Minibinder design against dephospho-CoA kinase

The target is dephospho-CoA kinase from Ectothiorhodospiraceae, possibly a single domain of it.

Target sequence: MTTSSLPFCVGLTGGIGCGKSTVADAFAHHGIDIIDADLMAREVVKPGTPGLDALIDRFGKGILNPEGALDRQALRTQIFADPKAREQLESILHPLIWTAMRAAHAEVKSPYCIMAIPLLIESGNLNRVNRILVVDCPPELQIQRAMQRDHASREHIEAVLAAQASRKQRLAAADDVLDNSGSHQDLQTKISQLHQQYLQSAALHA

Starting binder sequence: ESKFERIMKNASKRFNLLFKAIQKLDKEEKKKSSSSSSDDVEDFERFIDMLFFELIIFMFLFLSFLRRNQ

However plausible they look, all structures and binding effects here are computed, and none is measured.

The first variant makes the edits Leu51Phe, Leu61His and Phe65Gln in the binder's second helix. The starting design, which serves as the template, has no reliable placement on the target, so the old residues have no known partners. The modelled interaction gets weaker. The variant's placement is also uncertain, which makes the comparison tentative and leaves no contacts to explain it. The same caution applies whenever neither design settles on the target.

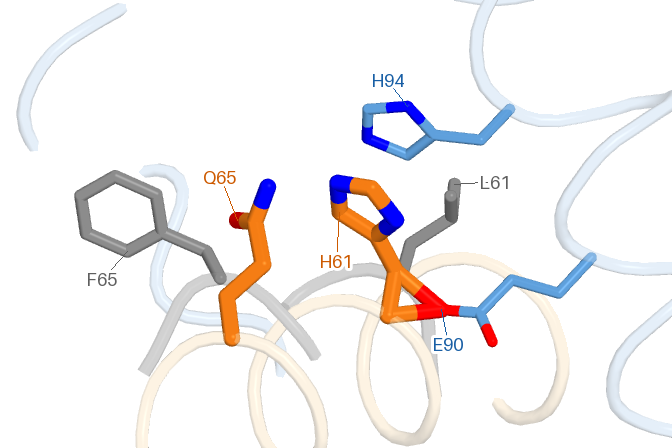
Leu61His and Phe65Gln with target Glu90 and His94, the old binder overlaid on the new pose; old side chains are gray, new ones orange and target residues blue. Here and below, any dashes link polar atoms that lie close in one sampled model; some don't hold up in repeat predictions, and the text doesn't count them.

Gln23Met in the binder's first helix comes with Glu45Gln and Ser64Lys in the second, all replacing polar residues with no established contacts. The combination is predicted to destabilize the complex. It shifts the binder's charge in the positive direction, but no single edit can be blamed.

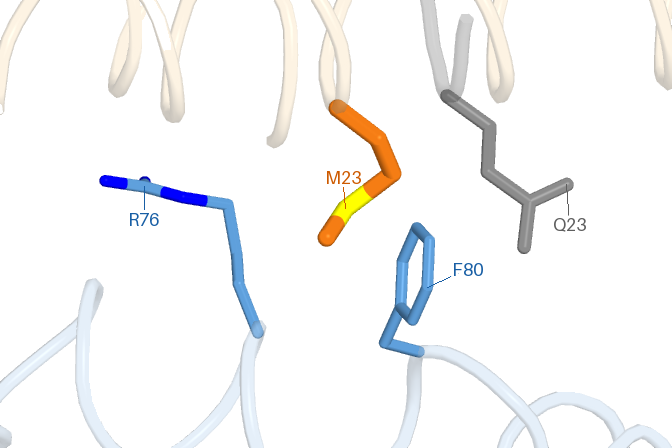
Gln23Met with target Arg76 and Phe80.

Phe44Gln, Phe47Ile and Arg67Asn replace two aromatic rings and a positive charge on the second helix, whose partners are unknown. Here the modelled interaction weakens. Smaller side chains may offer too little surface to bury, though no dependable structure supports this.

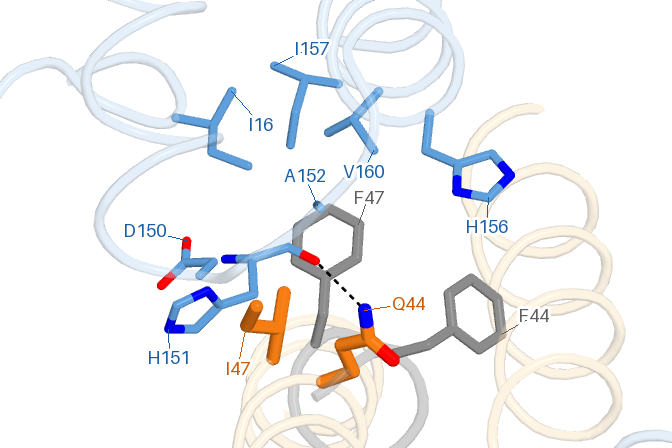
Phe44Gln and Phe47Ile with target Ile16, Asp150, His151, Ala152, His156, Ile157 and Val160.

Another variant shortens a first-helix side chain with Leu18Val and alters the second helix with Asp49Tyr and Ser64Asn. The old contacts are undefined. Together the edits are predicted to destabilize the complex. Valine and asparagine both favor helices less than the residues they replace, but that cost cannot be separated from the loss of the aspartate.

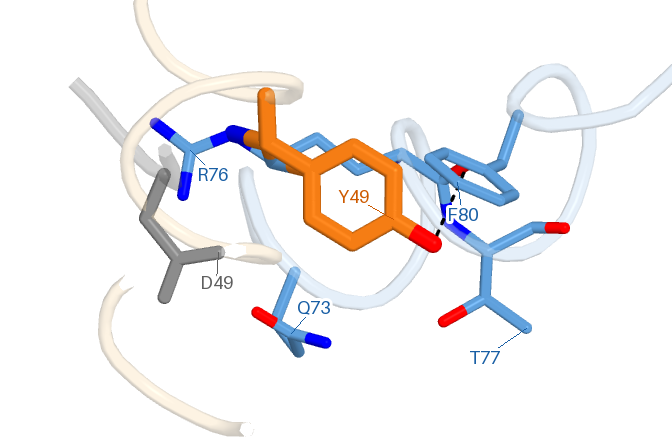
Asp49Tyr with target Gln73, Arg76, Thr77 and Phe80, the old binder overlaid on the new pose.

Phe62Gln exchanges a second-helix ring, with no assigned partner, for a neutral amide. The modelled interaction stays about the same, and the template is retained. The ring seems to contribute little in this background.

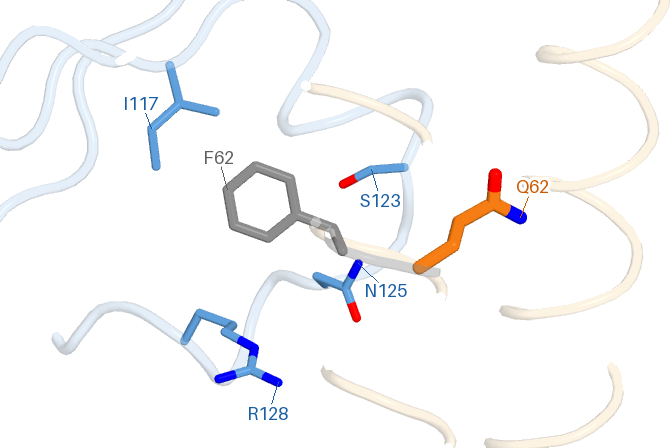
Phe62Gln with target Ile117, Ser123, Asn125 and Arg128.

Asp49Gln, made alone, removes a negative charge from the second helix while keeping the position polar. What the aspartate touches is unresolved. The result is a weaker modelled interaction. The binder still has no settled position, but an amide apparently cannot stand in for the carboxylate.

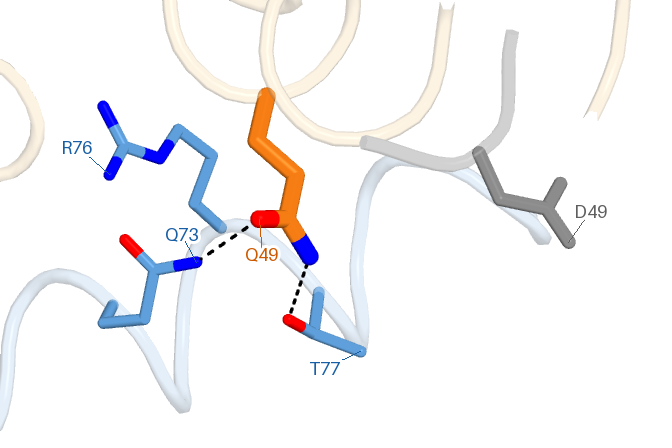
Asp49Gln with target Gln73, Arg76 and Thr77, the old binder overlaid on the new pose.

On the first helix, Met8Tyr, Arg14Glu and Leu18Trp add two rings and reverse a charge, at positions without known contacts. The predicted stability of the complex is essentially unchanged, and the edits are not kept. They may each matter little, or their effects may cancel.

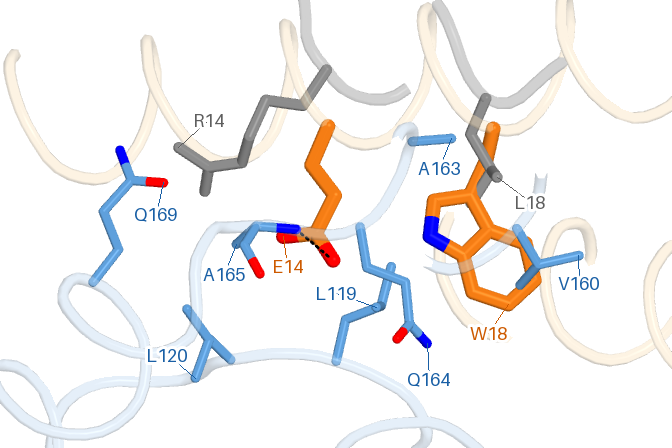
Arg14Glu and Leu18Trp with target Leu119, Leu120, Val160, Ala163, Gln164, Ala165 and Gln169.

Asp49Ala cuts the same unplaced aspartate back to a methyl group. This edit is predicted to destabilize the complex. Since alanine is small and suits a helix, crowding is an unlikely cause, and the missing charge is the simpler inference.

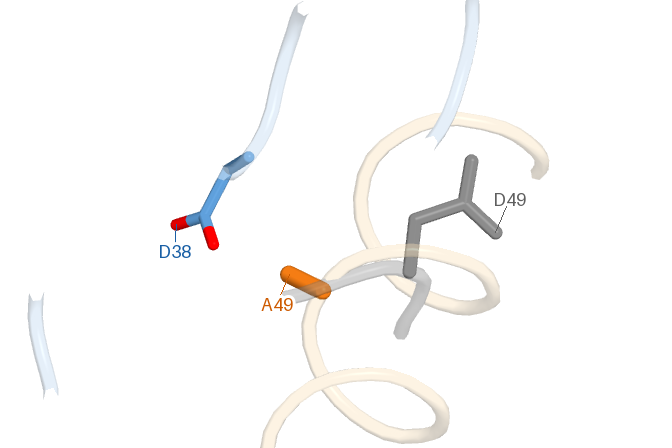
Asp49Ala with target Asp38, the old binder overlaid on the new pose.

Phe52Asn puts a short polar side chain in the hydrophobic stretch of the second helix, where the ring has no identified partner. The modelled interaction gets weaker. No trustworthy contacts emerge, though lost nonpolar surface could account for it.

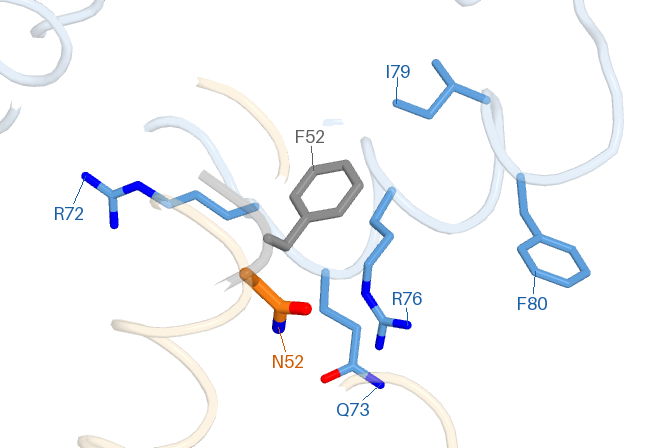
Phe52Asn with target Arg72, Gln73, Arg76, Ile79 and Phe80.

Leu51Phe is now made by itself, enlarging a second-helix residue of unknown surroundings. A less stable complex is predicted. The edit may therefore have contributed to the first variant's decline, perhaps because a rigid ring fits less readily than leucine.

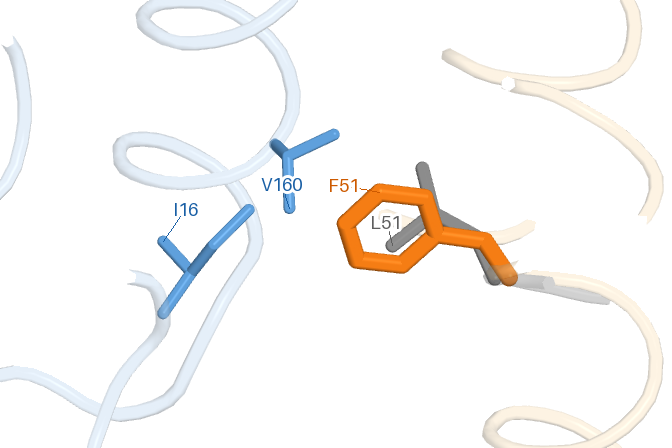
Leu51Phe with target Ile16 and Val160.

Phe62Glu places a negative charge where the template has a ring with no defined contacts. There is no appreciable change in the modelled interaction. As with glutamine, the position appears to tolerate a polar residue, and the template stays as it is.

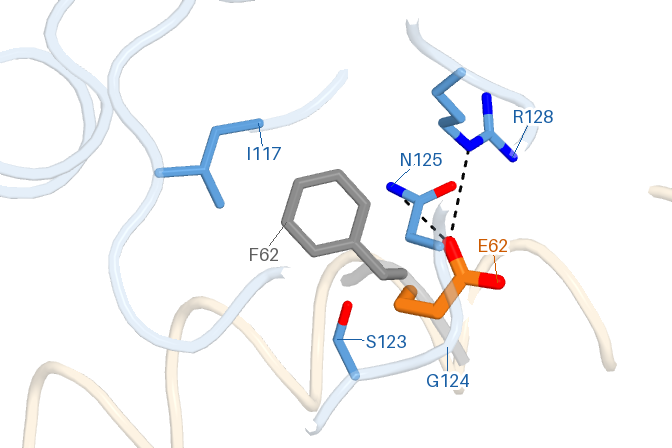
Phe62Glu with target Ile117, Ser123, Gly124, Asn125 and Arg128.

In the first helix, Phe19Arg trades a ring, its partners undetermined, for a long cationic side chain. The edit is predicted to destabilize the complex. Either the lost ring or the added charge could be responsible, and the uncertain structure cannot distinguish them.

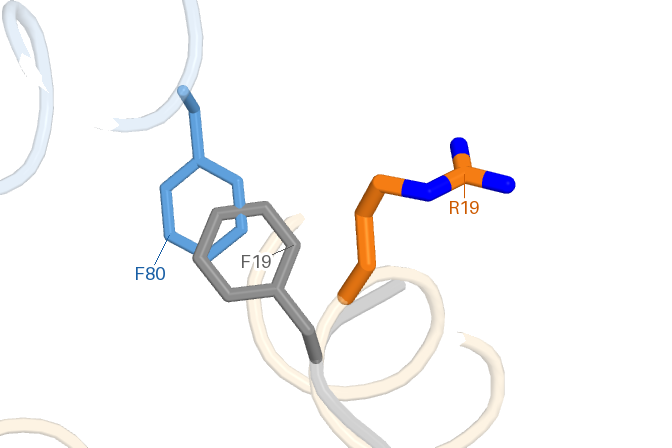
Phe19Arg with target Phe80, the old binder overlaid on the new pose.

Gln23Phe makes the first helix more hydrophobic, while Phe62Thr and Leu63Gln make the second more polar. None of the old residues has a dependable contact. The modelled interaction comes out weaker. Earlier tolerance at position 62 casts some suspicion on the other edits, although threonine is untested alone.

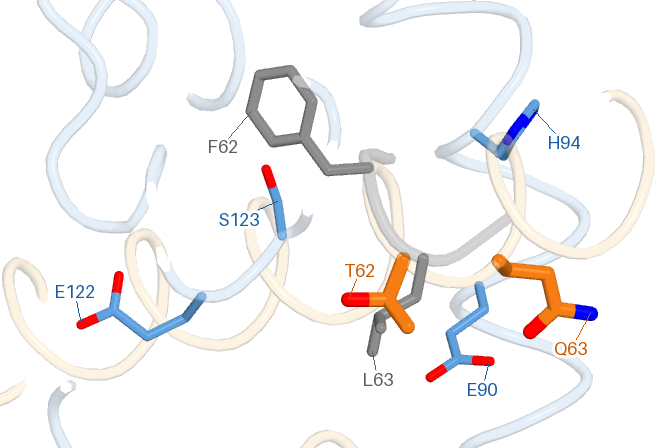
Phe62Thr and Leu63Gln with target Glu90, His94, Glu122 and Ser123, the old binder overlaid on the new pose.

Phe52His swaps the unplaced second-helix phenyl ring for a smaller, polar one. The complex is predicted to lose stability. Taken with the asparagine variant, this suggests that the position needs hydrophobic bulk and that a ring alone is not enough.

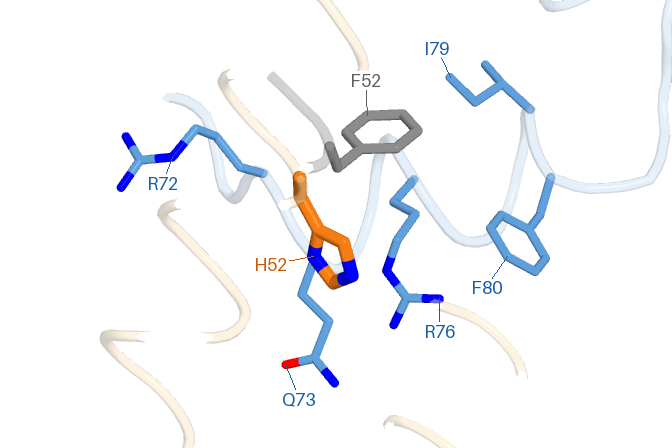
Phe52His with target Arg72, Gln73, Arg76, Ile79 and Phe80.

Asn16Phe and Leu17Ile on the first helix accompany Asp49Leu on the second, again with no old contacts to go on. The modelled interaction gets weaker. The edits are not separable, but every variant that gives up Asp49 has fared worse.

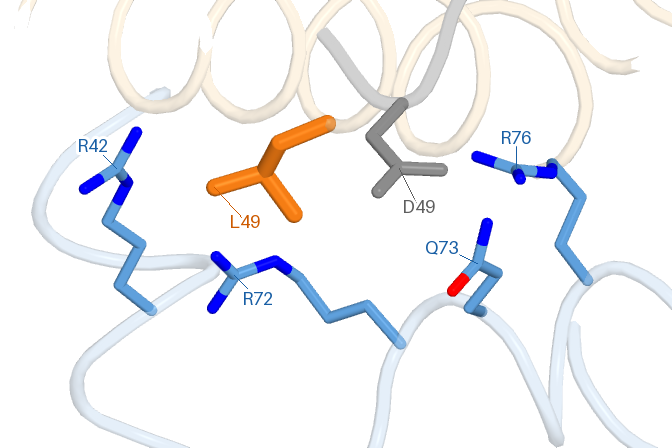
Asp49Leu with target Arg42, Arg72, Gln73 and Arg76.

Asp26His removes an acid from the first helix, and Leu61Phe and Leu63Met reshape hydrophobic residues on the second. The old side chains have no established partners. The modelled interaction gets much stronger, and this variant becomes the template, with all three edits carried forward. The binder now has a well-defined position. Its His26 lies against target Arg76, Thr77 and Phe80 and hydrogen-bonds to Thr77. Its Phe61 meets target Ile117, Asn125 and Arg128, with a backbone hydrogen bond to Asn125, and its Met63 rests against target Glu90. Histidine plausibly suits a patch that is both polar and aromatic, while phenylalanine can cover an isoleucine and the flank of an arginine. These widely separated contacts may anchor both helices, but no edit can take the credit alone.

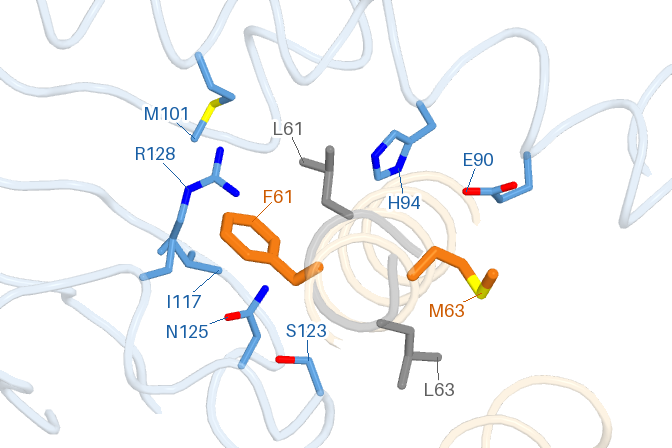
Leu61Phe and Leu63Met with target Glu90, His94, Met101, Ile117, Ser123, Asn125 and Arg128, the old binder overlaid on the new pose.

Ala11Ile enlarges a first-helix residue that sits against target Ser123. The edit is predicted to destabilize the complex greatly, and the template keeps alanine. The isoleucine only grazes target Glu122 and Ser123. Elsewhere, binder Glu28 loses its hydrogen bond to target His156, and binder Phe53 leaves target Ala41 and Arg42. New hydrogen bonds from binder Lys32 to the backbone of target His151 and between binder Ile56 and target His94 do not compensate, nor does contact between binder Arg68 and target Asn127. The branched side chain probably cannot fit where the methyl group did, and so shifts the binder.

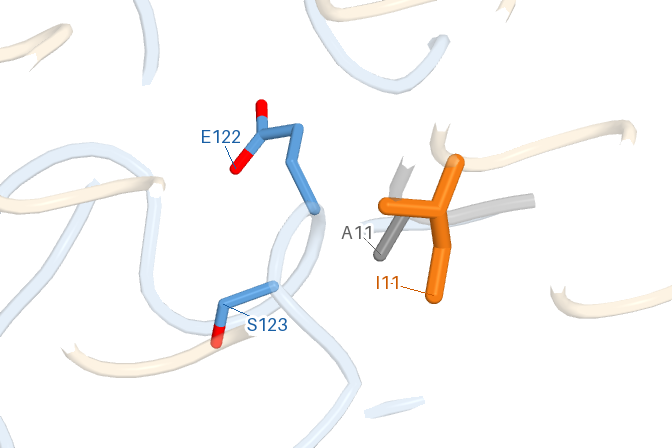
Ala11Ile with target Glu122 and Ser123.

Met50Lys adds a positive charge on the second helix, where methionine only brushes target Ile16, Arg42 and Asp150. A much stronger modelled interaction follows, and the edit joins the template. The lysine forms a salt bridge with target Asp150, and binder Met59 gains contact with target Arg86. The lysine also approaches the like charge of target Arg149, but the salt bridge apparently outweighs that repulsion and replaces contacts that contributed little.

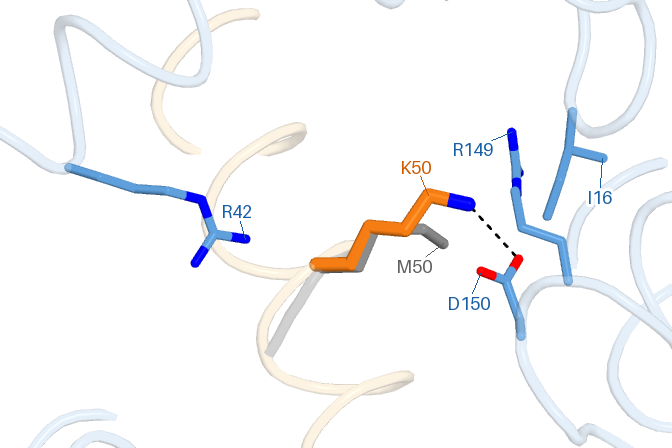
Met50Lys with target Ile16, Arg42, Arg149 and Asp150.

The best design carries Asp26His, Met50Lys, Leu61Phe and Leu63Met. Its interface is modelled with confidence, and its predicted interaction is far stronger than that of the start.

Final binder sequence: ESKFERIMKNASKRFNLLFKAIQKLHKEEKKKSSSSSSDDVEDFERFIDKLFFELIIFMFFFMSFLRRNQ

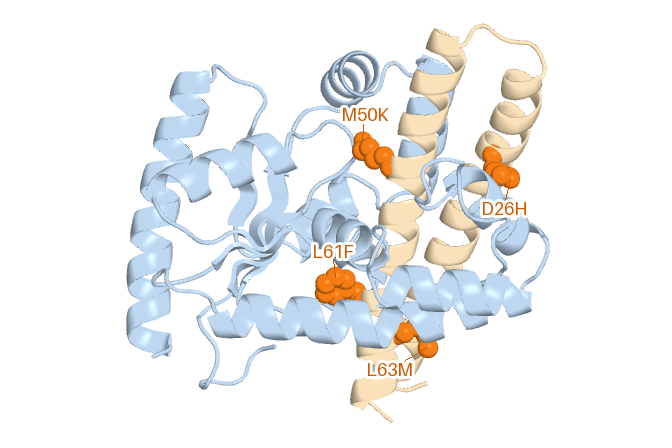
The final complex, with the target pale blue, the binder pale orange and side chains that differ from the start as orange spheres.

The predictions favor a hydrophobic second helix spread across the target. Binder Phe52 covers target Leu75, Arg76 and Ile79, and binder Leu51 meets target Val160. Binder Phe53 and Ile57 flank target Ala41, while binder Phe58, Phe60 and Phe61 reach target Leu119, Trp98 and Ile117 respectively. On the first helix, binder Phe19, Ile22, Gln23 and His26 gather around target Phe80, and a small residue is favored at binder position 11, facing target Ser123.

Around this core, the predictions favor complementary charges. Binder Lys50 pairs with target Asp150, binder Arg67 with target Glu90, and binder Glu29 and Asp49 with target Arg76. That last pairing may explain why replacing Asp49 fares poorly, although those variants lack a reliable placement. With the same caveat, the predictions discourage small polar residues at binder position 52, phenylalanine at 51 and arginine at 19, whereas position 62 seems permissive. The clearest thing to avoid is branched bulk at position 11.